# Minibinder substitutions against a peptidase C39-like protein

The target was a peptidase C39-like domain-containing protein from Roseobacteraceae.

Target sequence: MTMLRLYDQTTFSDRDAGTYGDCCRACVATLLQIDPHTLPHPIGPDGQWHMPFHKALRDIGWSIRSIDYDPQMAPDCTIRDQNWGGFQVPRLVMAAGPSWRGKWLHAVIWDRLADCMVHDPHPSRAGLVSIEAFDYLGPYPCPDSAIAEGKGA

Starting minibinder: MFSGFDKEDKKAALSFLRFMIDNVKAGSPPAVSLSLVKMDRRGFRARRGHKKAMDEFYDALKAKIRTAKSQEELLDYLQKAKAEIESLDVN

The two are predicted to dock like this:
Amino acid sequence: MTMLRLYDQTTFSDRDAGTYGDCCRACVATLLQIDPHTLPHPIGPDGQWHMPFHKALRDIGWSIRSIDYDPQMAPDCTIRDQNWGGFQVPRLVMAAGPSWRGKWLHAVIWDRLADCMVHDPHPSRAGLVSIEAFDYLGPYPCPDSAIAEGKGA
Amino acid sequence: MFSGFDKEDKKAALSFLRFMIDNVKAGSPPAVSLSLVKMDRRGFRARRGHKKAMDEFYDALKAKIRTAKSQEELLDYLQKAKAEIESLDVN
Repeated sequence: MTMLRLYDQTTFSDRDAGTYGDCCRACVATLLQIDPHTLPHPIGPDGQWHMPFHKALRDIGWSIRSIDYDPQMAPDCTIRDQNWGGFQVPRLVMAAGPSWRGKWLHAVIWDRLADCMVHDPHPSRAGLVSIEAFDYLGPYPCPDSAIAEGKGA
Repeated sequence: MFSGFDKEDKKAALSFLRFMIDNVKAGSPPAVSLSLVKMDRRGFRARRGHKKAMDEFYDALKAKIRTAKSQEELLDYLQKAKAEIESLDVN
């Protein structure tokens, strides 16, 4: 059993400085066990949203899949993403929601089976005010899309 | 048809549509495209709060991504949505 290396974020949200936190990059790097410096910042200098980050993920064979958090959900790793053909949601995911530091979204690593936070990439380790979604990593091309394009046609 | 946009809504919707058009042209499957819509809505709401016009915009995009029969159909919709929103006279 290999211990999970935990990466911390290296930039921080600050309205006065016009900077944005990279908690999502730190979480993705932790889930993939890669150097976070191999990924661009999730938010560009003009407030551009995601495209370079998502393209870099796709280039290394991954995509982010997102499901809305349901507080009635059992801490059970058998749940499936019905919006993606029943794709099974991994045990370790990002949990996304509001942060204590402001209105910007924050991401932490969540263990769905243990039903607890594994890692908050922010030094405060304070976690989320509430969970709005589970964001998880899946292979790219997406299996349901690859199957439809390659086999079902 | 999109209505009820203020100036910041128009700016945000156009920025996202440019991103989404590029993403779909690159071959993004519907599953990834839907996730991007969800993540953009969360970001917009965190920055600007709940805005009816933008919620309707994101809902329309999600509905089209789910129902489009081809990449071409989805791209056509996105480009028309972008042109419509570009033409809005906003404050």

Every structure and binding outcome here was computed, with no affinity measurement behind it.

## The first helix and its flanking loops

We began with S3E/S28V, which was predicted to bind better than the starting design and became the current lead. Binder position 3 had no lasting contact as either residue. At position 28, in the loop after the first helix, serine had only grazed the target's Tyr140, whereas valine rested against its Arg58. That nonpolar contact may have helped, though the substitutions were not tested separately.

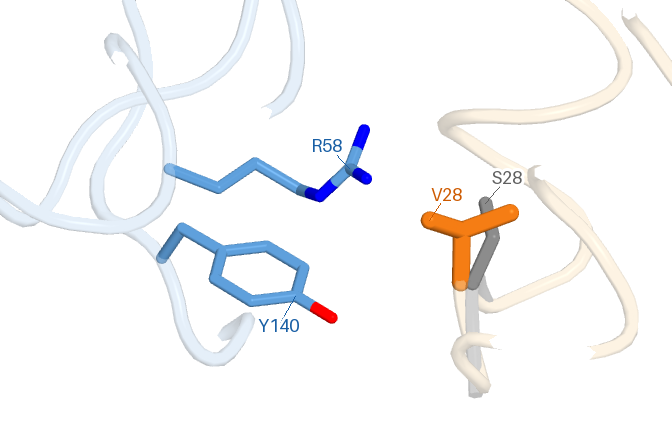
S28V with target Arg58 and Tyr140; in the close-ups, old side chains are gray, new ones orange and target residues blue. Throughout, dashed lines are the polar contacts of just the one model drawn; the text follows the consensus of the predictions, so the two can differ.

In round 2, the modeled complex suggested that P29N loosened binding greatly relative to the current lead. The binder's proline had brushed target Tyr140, and asparagine merely brushed Cys142. Such faint contacts explained little, but proline restricts the backbone and may have held this loop in shape.

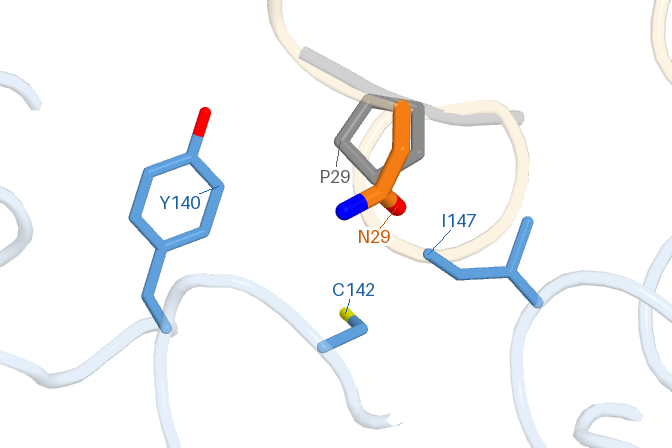
P29N with target Tyr140, Cys142 and Ile147.

Round 3 brought N23E, and the computed verdict was destabilizing for binding. Binder Asn23, in the first helix, had touched target Met51 and hydrogen-bonded to Arg58. Glutamate formed a salt bridge with Arg58 but left Met51, and binder Phe19 lost target Trp49 and His54. The charge pair and some new contacts elsewhere apparently could not make up for this.

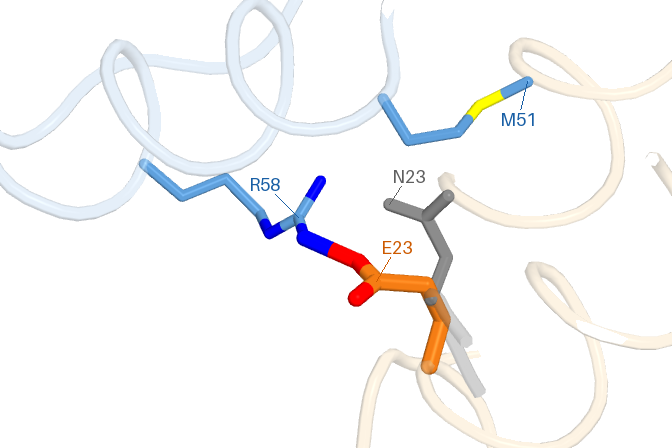
N23E with target Met51 and Arg58.

## The second helix and its neighbors

Benchmarked against the current lead, round 4's L34E ranked higher for predicted binding and was carried forward. The binder's leucine had skimmed target Asn83, and glutamate made no persistent contact, although binder Pro29 settled against target Tyr140. Direct contacts offered little explanation; perhaps a charged side chain suited this largely unburied spot.

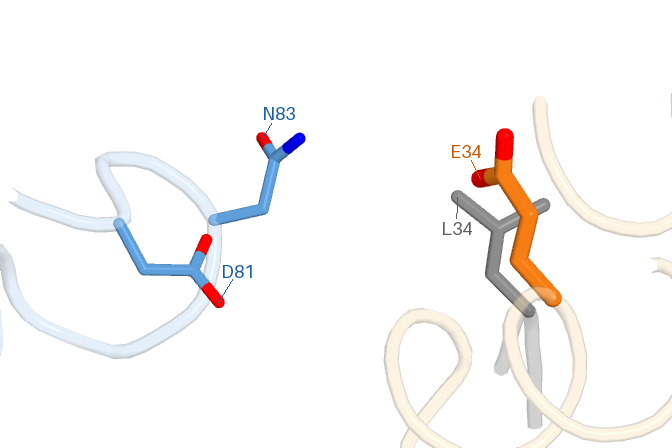
L34E with target Asp81 and Asn83.

According to the prediction, F5A/V28S/A31V in round 5 bound far worse than the current lead. Binder position 5 stayed clear of the target, while Ser28 gave up the contact with target Arg58. Val31 lay against target Arg65 and Trp84 but lacked alanine's backbone hydrogen bond to Arg65. Binder Ser35 also lost its hydrogen bond to Arg65, and Pro29 and Val32 left Trp84. No single substitution could be blamed.

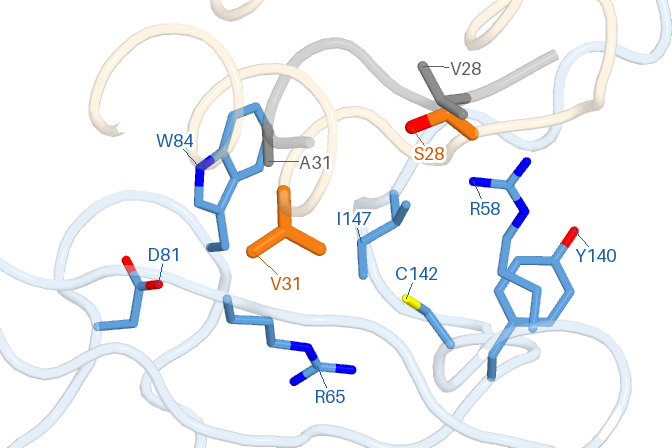
A31V and V28S with target Arg58, Arg65, Trp84 and Tyr140.

For round 6, F16L/K38R/D40E, the model pointed to much looser binding. Binder position 16 held no stable contact either way. Arg38 reached target Ser66 and formed a salt bridge with Asp68, both of which lysine had scarcely met. Glu40 hydrogen-bonded to the backbone of target Trp49, a residue Asp40 had already engaged. Binder Val28 lost target Arg58, but the contacts did not account for so large a drop.

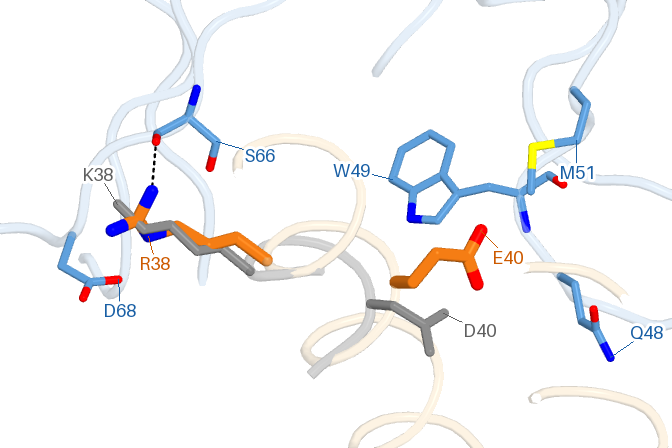
D40E and K38R with target Trp49, Ser66 and Asp68.

In round 7, F16Y/A31M/S35T was predicted to be strongly destabilizing. The binder's Tyr16 found target Met51, and Met31 reached Asn83 and Trp84 but lost the backbone bond to Arg65. Binder Ser35 had hydrogen-bonded to target Arg65 and the backbone of Ser66; threonine merely leaned on Arg65. The binder moved, and its Phe19 left target Trp49 and His54. Extra bulk beside the target's strand may have displaced it.

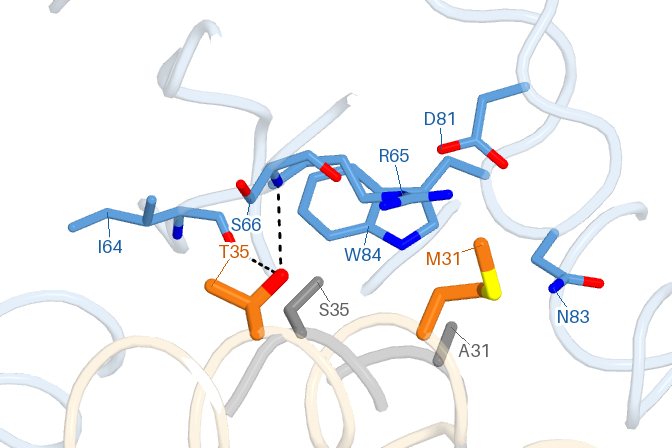
A31M and S35T with target Arg65, Ser66, Asn83 and Trp84.

S35G/M39Q, in round 8, ranked far below the current lead for predicted binding. The variant could not be placed reliably, so only the old contacts could guide us. Glycine removed the hydroxyl of binder Ser35 and tends to weaken helices. Glutamine put a polar amide where binder Met39 had nestled against target Trp49 and Ile64. Either could have been costly.

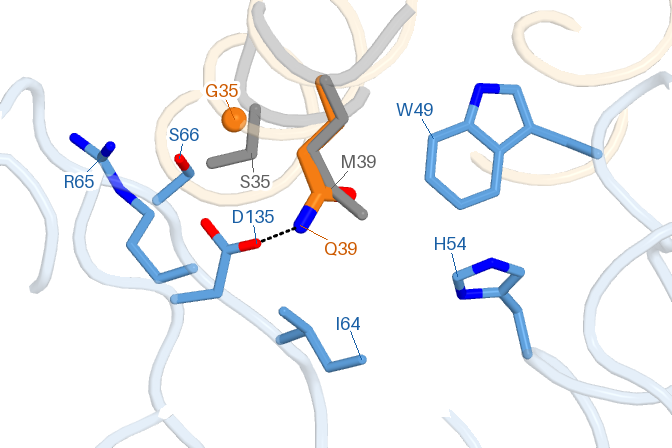
M39Q and S35G with target Trp49, Ile64, Arg65 and Ser66.

Round 9's S35R/D40E was also predicted to bind far worse, with no trustworthy arrangement of the complex. Arginine replaced the binder's small hydrogen-bonding serine beside target Arg65, plausibly causing crowding and charge repulsion. Glu40 also lengthened the binder side chain that had bonded to target Trp49, so the cause remained ambiguous.

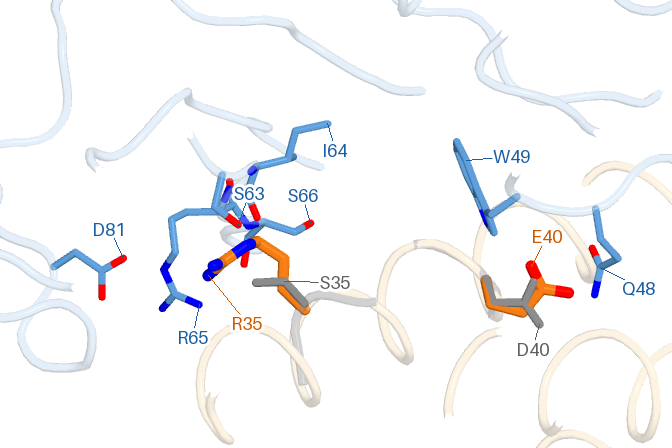
S35R and D40E, laid onto the earlier design's pose, with target Trp49, Arg65 and Ser66.

## The loop facing target Arg58

The model of V28M, in round 10, suggested a large loss of binding. The binder's valine had sat against target Arg58, whereas methionine hardly reached it. A long, flexible side chain may have fitted this loop poorly, although that small contact change did not explain the size of the effect.

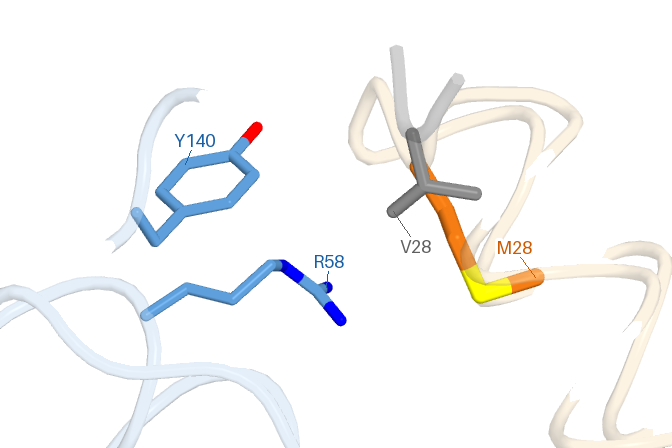
V28M with target Arg58 and Tyr140.

## Along the second helix and across the binding face

Round 11 was G43V, with a computed verdict of strongly destabilizing. The binder's glycine had just skirted target Leu105, and valine pressed against target Ile43 and Trp49. Meanwhile binder Asp40 lost its hydrogen bond to Trp49, Phe19 left the same residue, and Ser15 left target Gln48. The branched side chain probably demanded too much room beside the tryptophan.

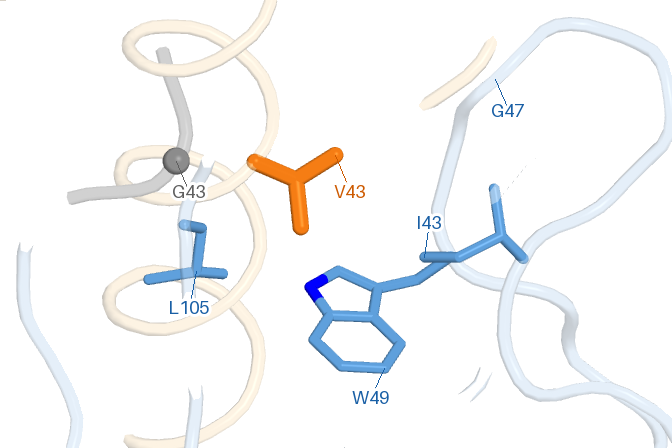
G43V with target Ile43, Trp49 and Leu105.

Round 12's A26L/A31V/A46L ranked higher for predicted binding and became the current lead. Binder Leu26, like alanine, made only glancing contacts. Val31 again traded the backbone bond to target Arg65 for side-chain contact, keeping Trp84. Leu46 retained alanine's contacts with target Trp104 and Leu105 and added Pro98 and Lys103, while binder Pro30 and Glu34 engaged target Trp84. Better filling of the largely nonpolar patch by Leu46 was a plausible contributor, though never isolated.

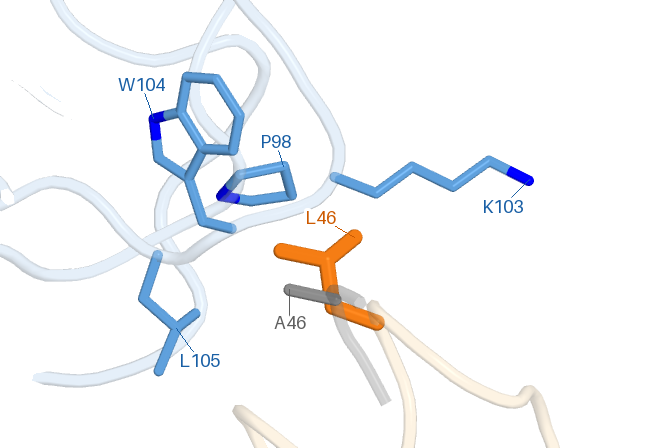
A46L with target Pro98, Lys103, Trp104 and Leu105.

According to the prediction, S35F/R66E in round 13 bound far worse than the new lead, and its placement was uncertain. Phenylalanine could not reproduce binder Ser35's hydrogen bond to the backbone of target Ser66. The other substitution reversed the charge of binder Arg66, in the third helix, which had hydrogen-bonded to target Asn83 and lain against Trp84. Either loss might have mattered.

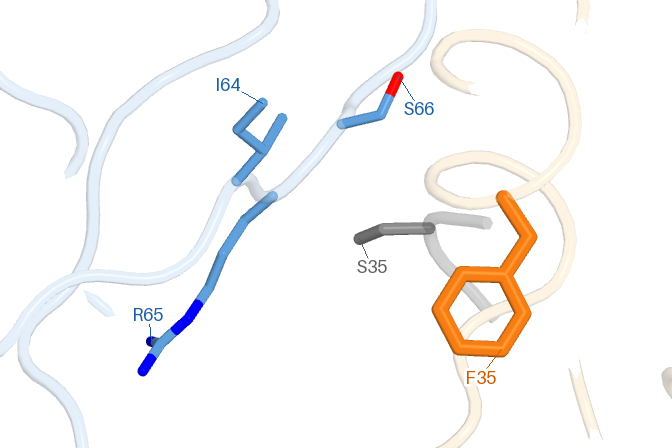
S35F, laid onto the earlier design's pose, with target Ile64, Arg65 and Ser66.

With R18K/S35L/M39F in round 14, modeling suggested far looser binding and gave no dependable complex. Binder Arg18 had made no consistent contact. Leucine again put bulk in place of Ser35's hydroxyl, while phenylalanine set a rigid ring where flexible Met39 had fitted against target Trp49 and Ile64. Crowding was a reasonable guess.

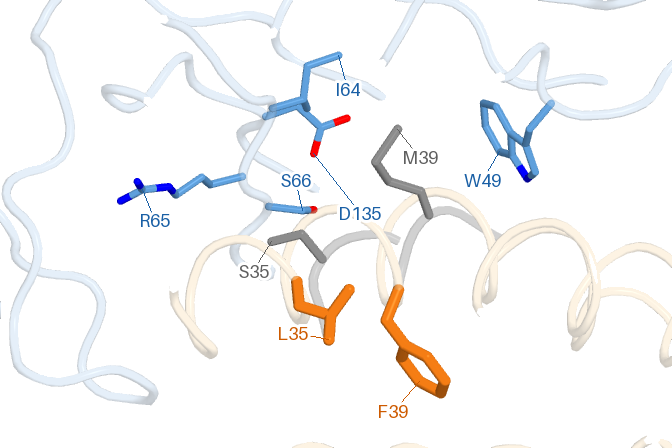
M39F and S35L, laid onto the earlier design's pose, with target Trp49, Ile64, Arg65 and Ser66.

Round 15 tested R42K alone, and the predicted verdict was severely destabilizing. Binder Arg42 had formed salt bridges with target Asp68 and Asp135, hydrogen-bonded to Ser66, and rested against Leu105 and Ala133. The lysine variant had no reliable binding position. Charge alone was apparently insufficient: arginine's broad, flat guanidinium group can serve several partners at once more readily than lysine's amine.

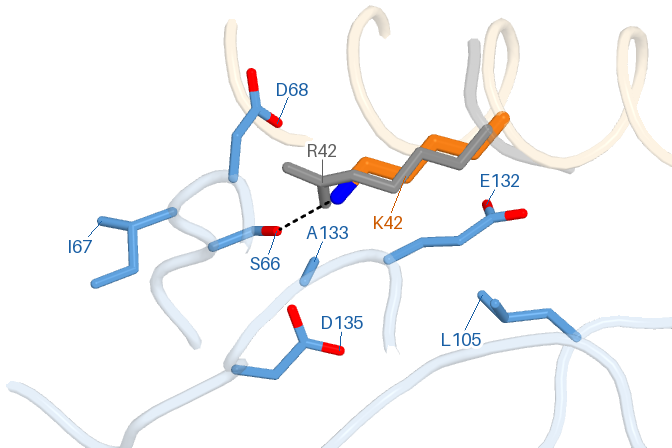
R42K with target Ser66, Asp68, Leu105, Ala133 and Asp135.

Compared with the current lead, V31I/D40F in round 16 ranked lower for predicted binding. Binder Ile31 kept target Arg65 and Trp84 and added Phe87. Phe40 touched target Trp49 but could not supply aspartate's hydrogen bond. Binder Phe16 also left Trp49, and Ser15 lost target Gln48. Those losses may have outweighed the added nonpolar contact.

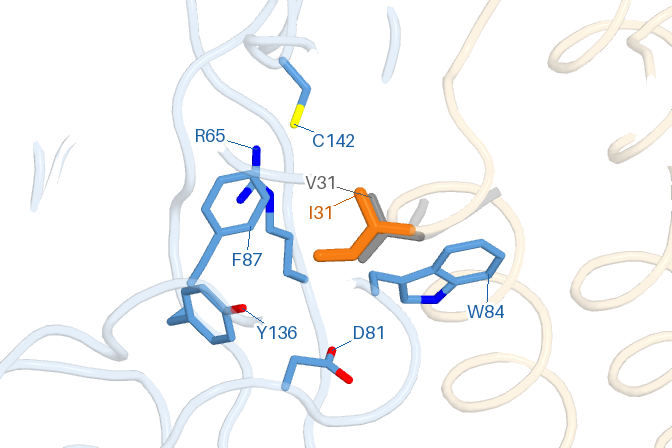
V31I with target Arg65, Trp84 and Phe87.

Round 17's F19L/P30Y/R47D was predicted to bind much worse. Binder Leu19 kept target Trp49 and Met51 but exchanged His54 for Gln48. Tyr30 gave up proline's contact with target Trp84. At binder position 47, arginine had grazed target Lys103, and aspartate formed a salt bridge with target Arg15. The binder sat differently and its Glu34 also lost Trp84, so weaker contact with the target's aromatic residues was a possible cause.

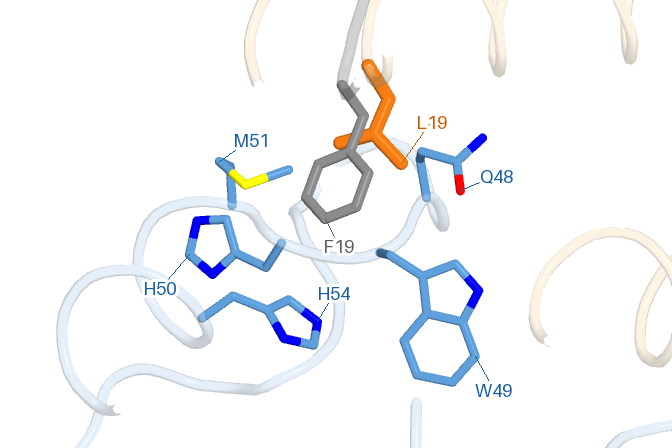
F19L with target Gln48, Trp49, Met51 and His54.

In round 18, the modeled complex suggested that F5A/V28S/G43A tightened binding, and it became the current lead. Binder position 5 remained away from the target, and Ser28 only brushed target Arg58 and Tyr140. Ala43 fitted against target Trp49 and Leu105, and binder Asp40 drew closer to Trp49, although Met39 left target Ile64. Alanine favors helices and may have filled a space too small for valine, but it was not tested alone. F5A and V28S had also appeared in round 5, so their value could not be read apart from their context.

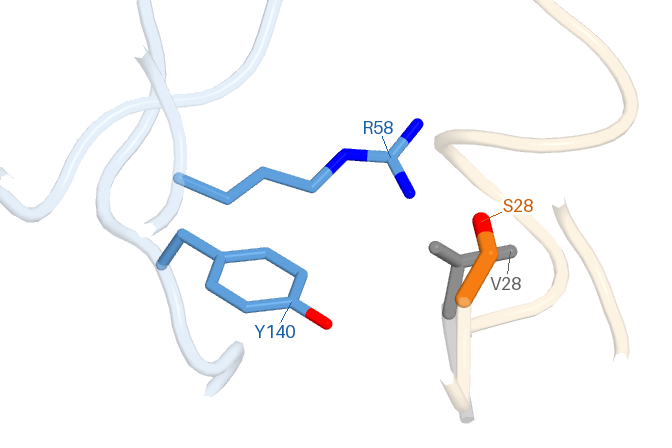
V28S with target Arg58 and Tyr140.

## What this target wants from a binder

The round 18 design was the best overall, with a confidently modeled interface and far better predicted binding than the start. It carried S3E, F5A, A26L, A31V, L34E, G43A and A46L, with position 28 back to serine.

Final minibinder: MFEGADKEDKKAALSFLRFMIDNVKLGSPPVVSESLVKMDRRAFRLRRGHKKAMDEFYDALKAKIRTAKSQEELLDYLQKAKAEIESLDVN

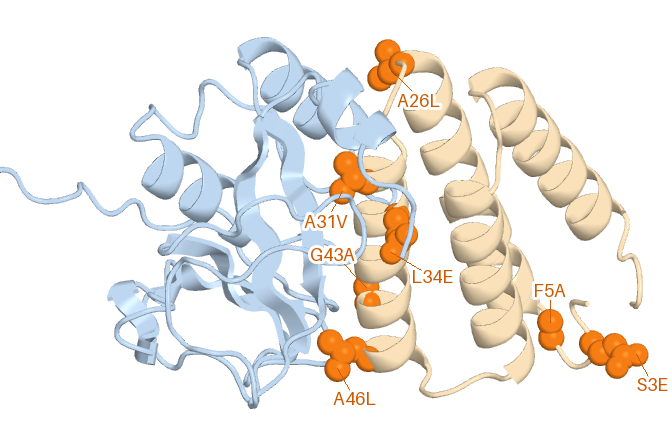
The whole final complex, with the target pale blue, the binder pale orange and side chains that differ from the start as orange spheres.

The predictions favored arginine at binder position 42, bridging target Asp68 and Asp135, and serine at 35, bonded to the backbone of target Ser66. Every variant that replaced Ser35 fared far worse, though each carried other substitutions.

Around target Trp49, Met51 and His54, the favored binder offered aromatic Phe19, flexible Met39, hydrogen-bonding Asp40 and small Ala43. Its neutral Asn23 bonded to target Arg58, and Pro29 lay against Tyr140 and Cys142. Binder Leu46 covered the patch around target Trp104 and Leu105, while Pro30, Val31, Glu34, Ile65 and Arg66 surrounded target Trp84. Many of these preferences rested on combined substitutions or on contacts alone.

The clearest things to avoid in the binder, each tested singly, were lysine at 42, valine at 43, asparagine at 29, methionine at 28 and glutamate at 23. New salt bridges were no guarantee of better predicted binding. The models favored modest added bulk where there was room, with the polar contacts of Ser35, Asp40 and Arg42 preserved.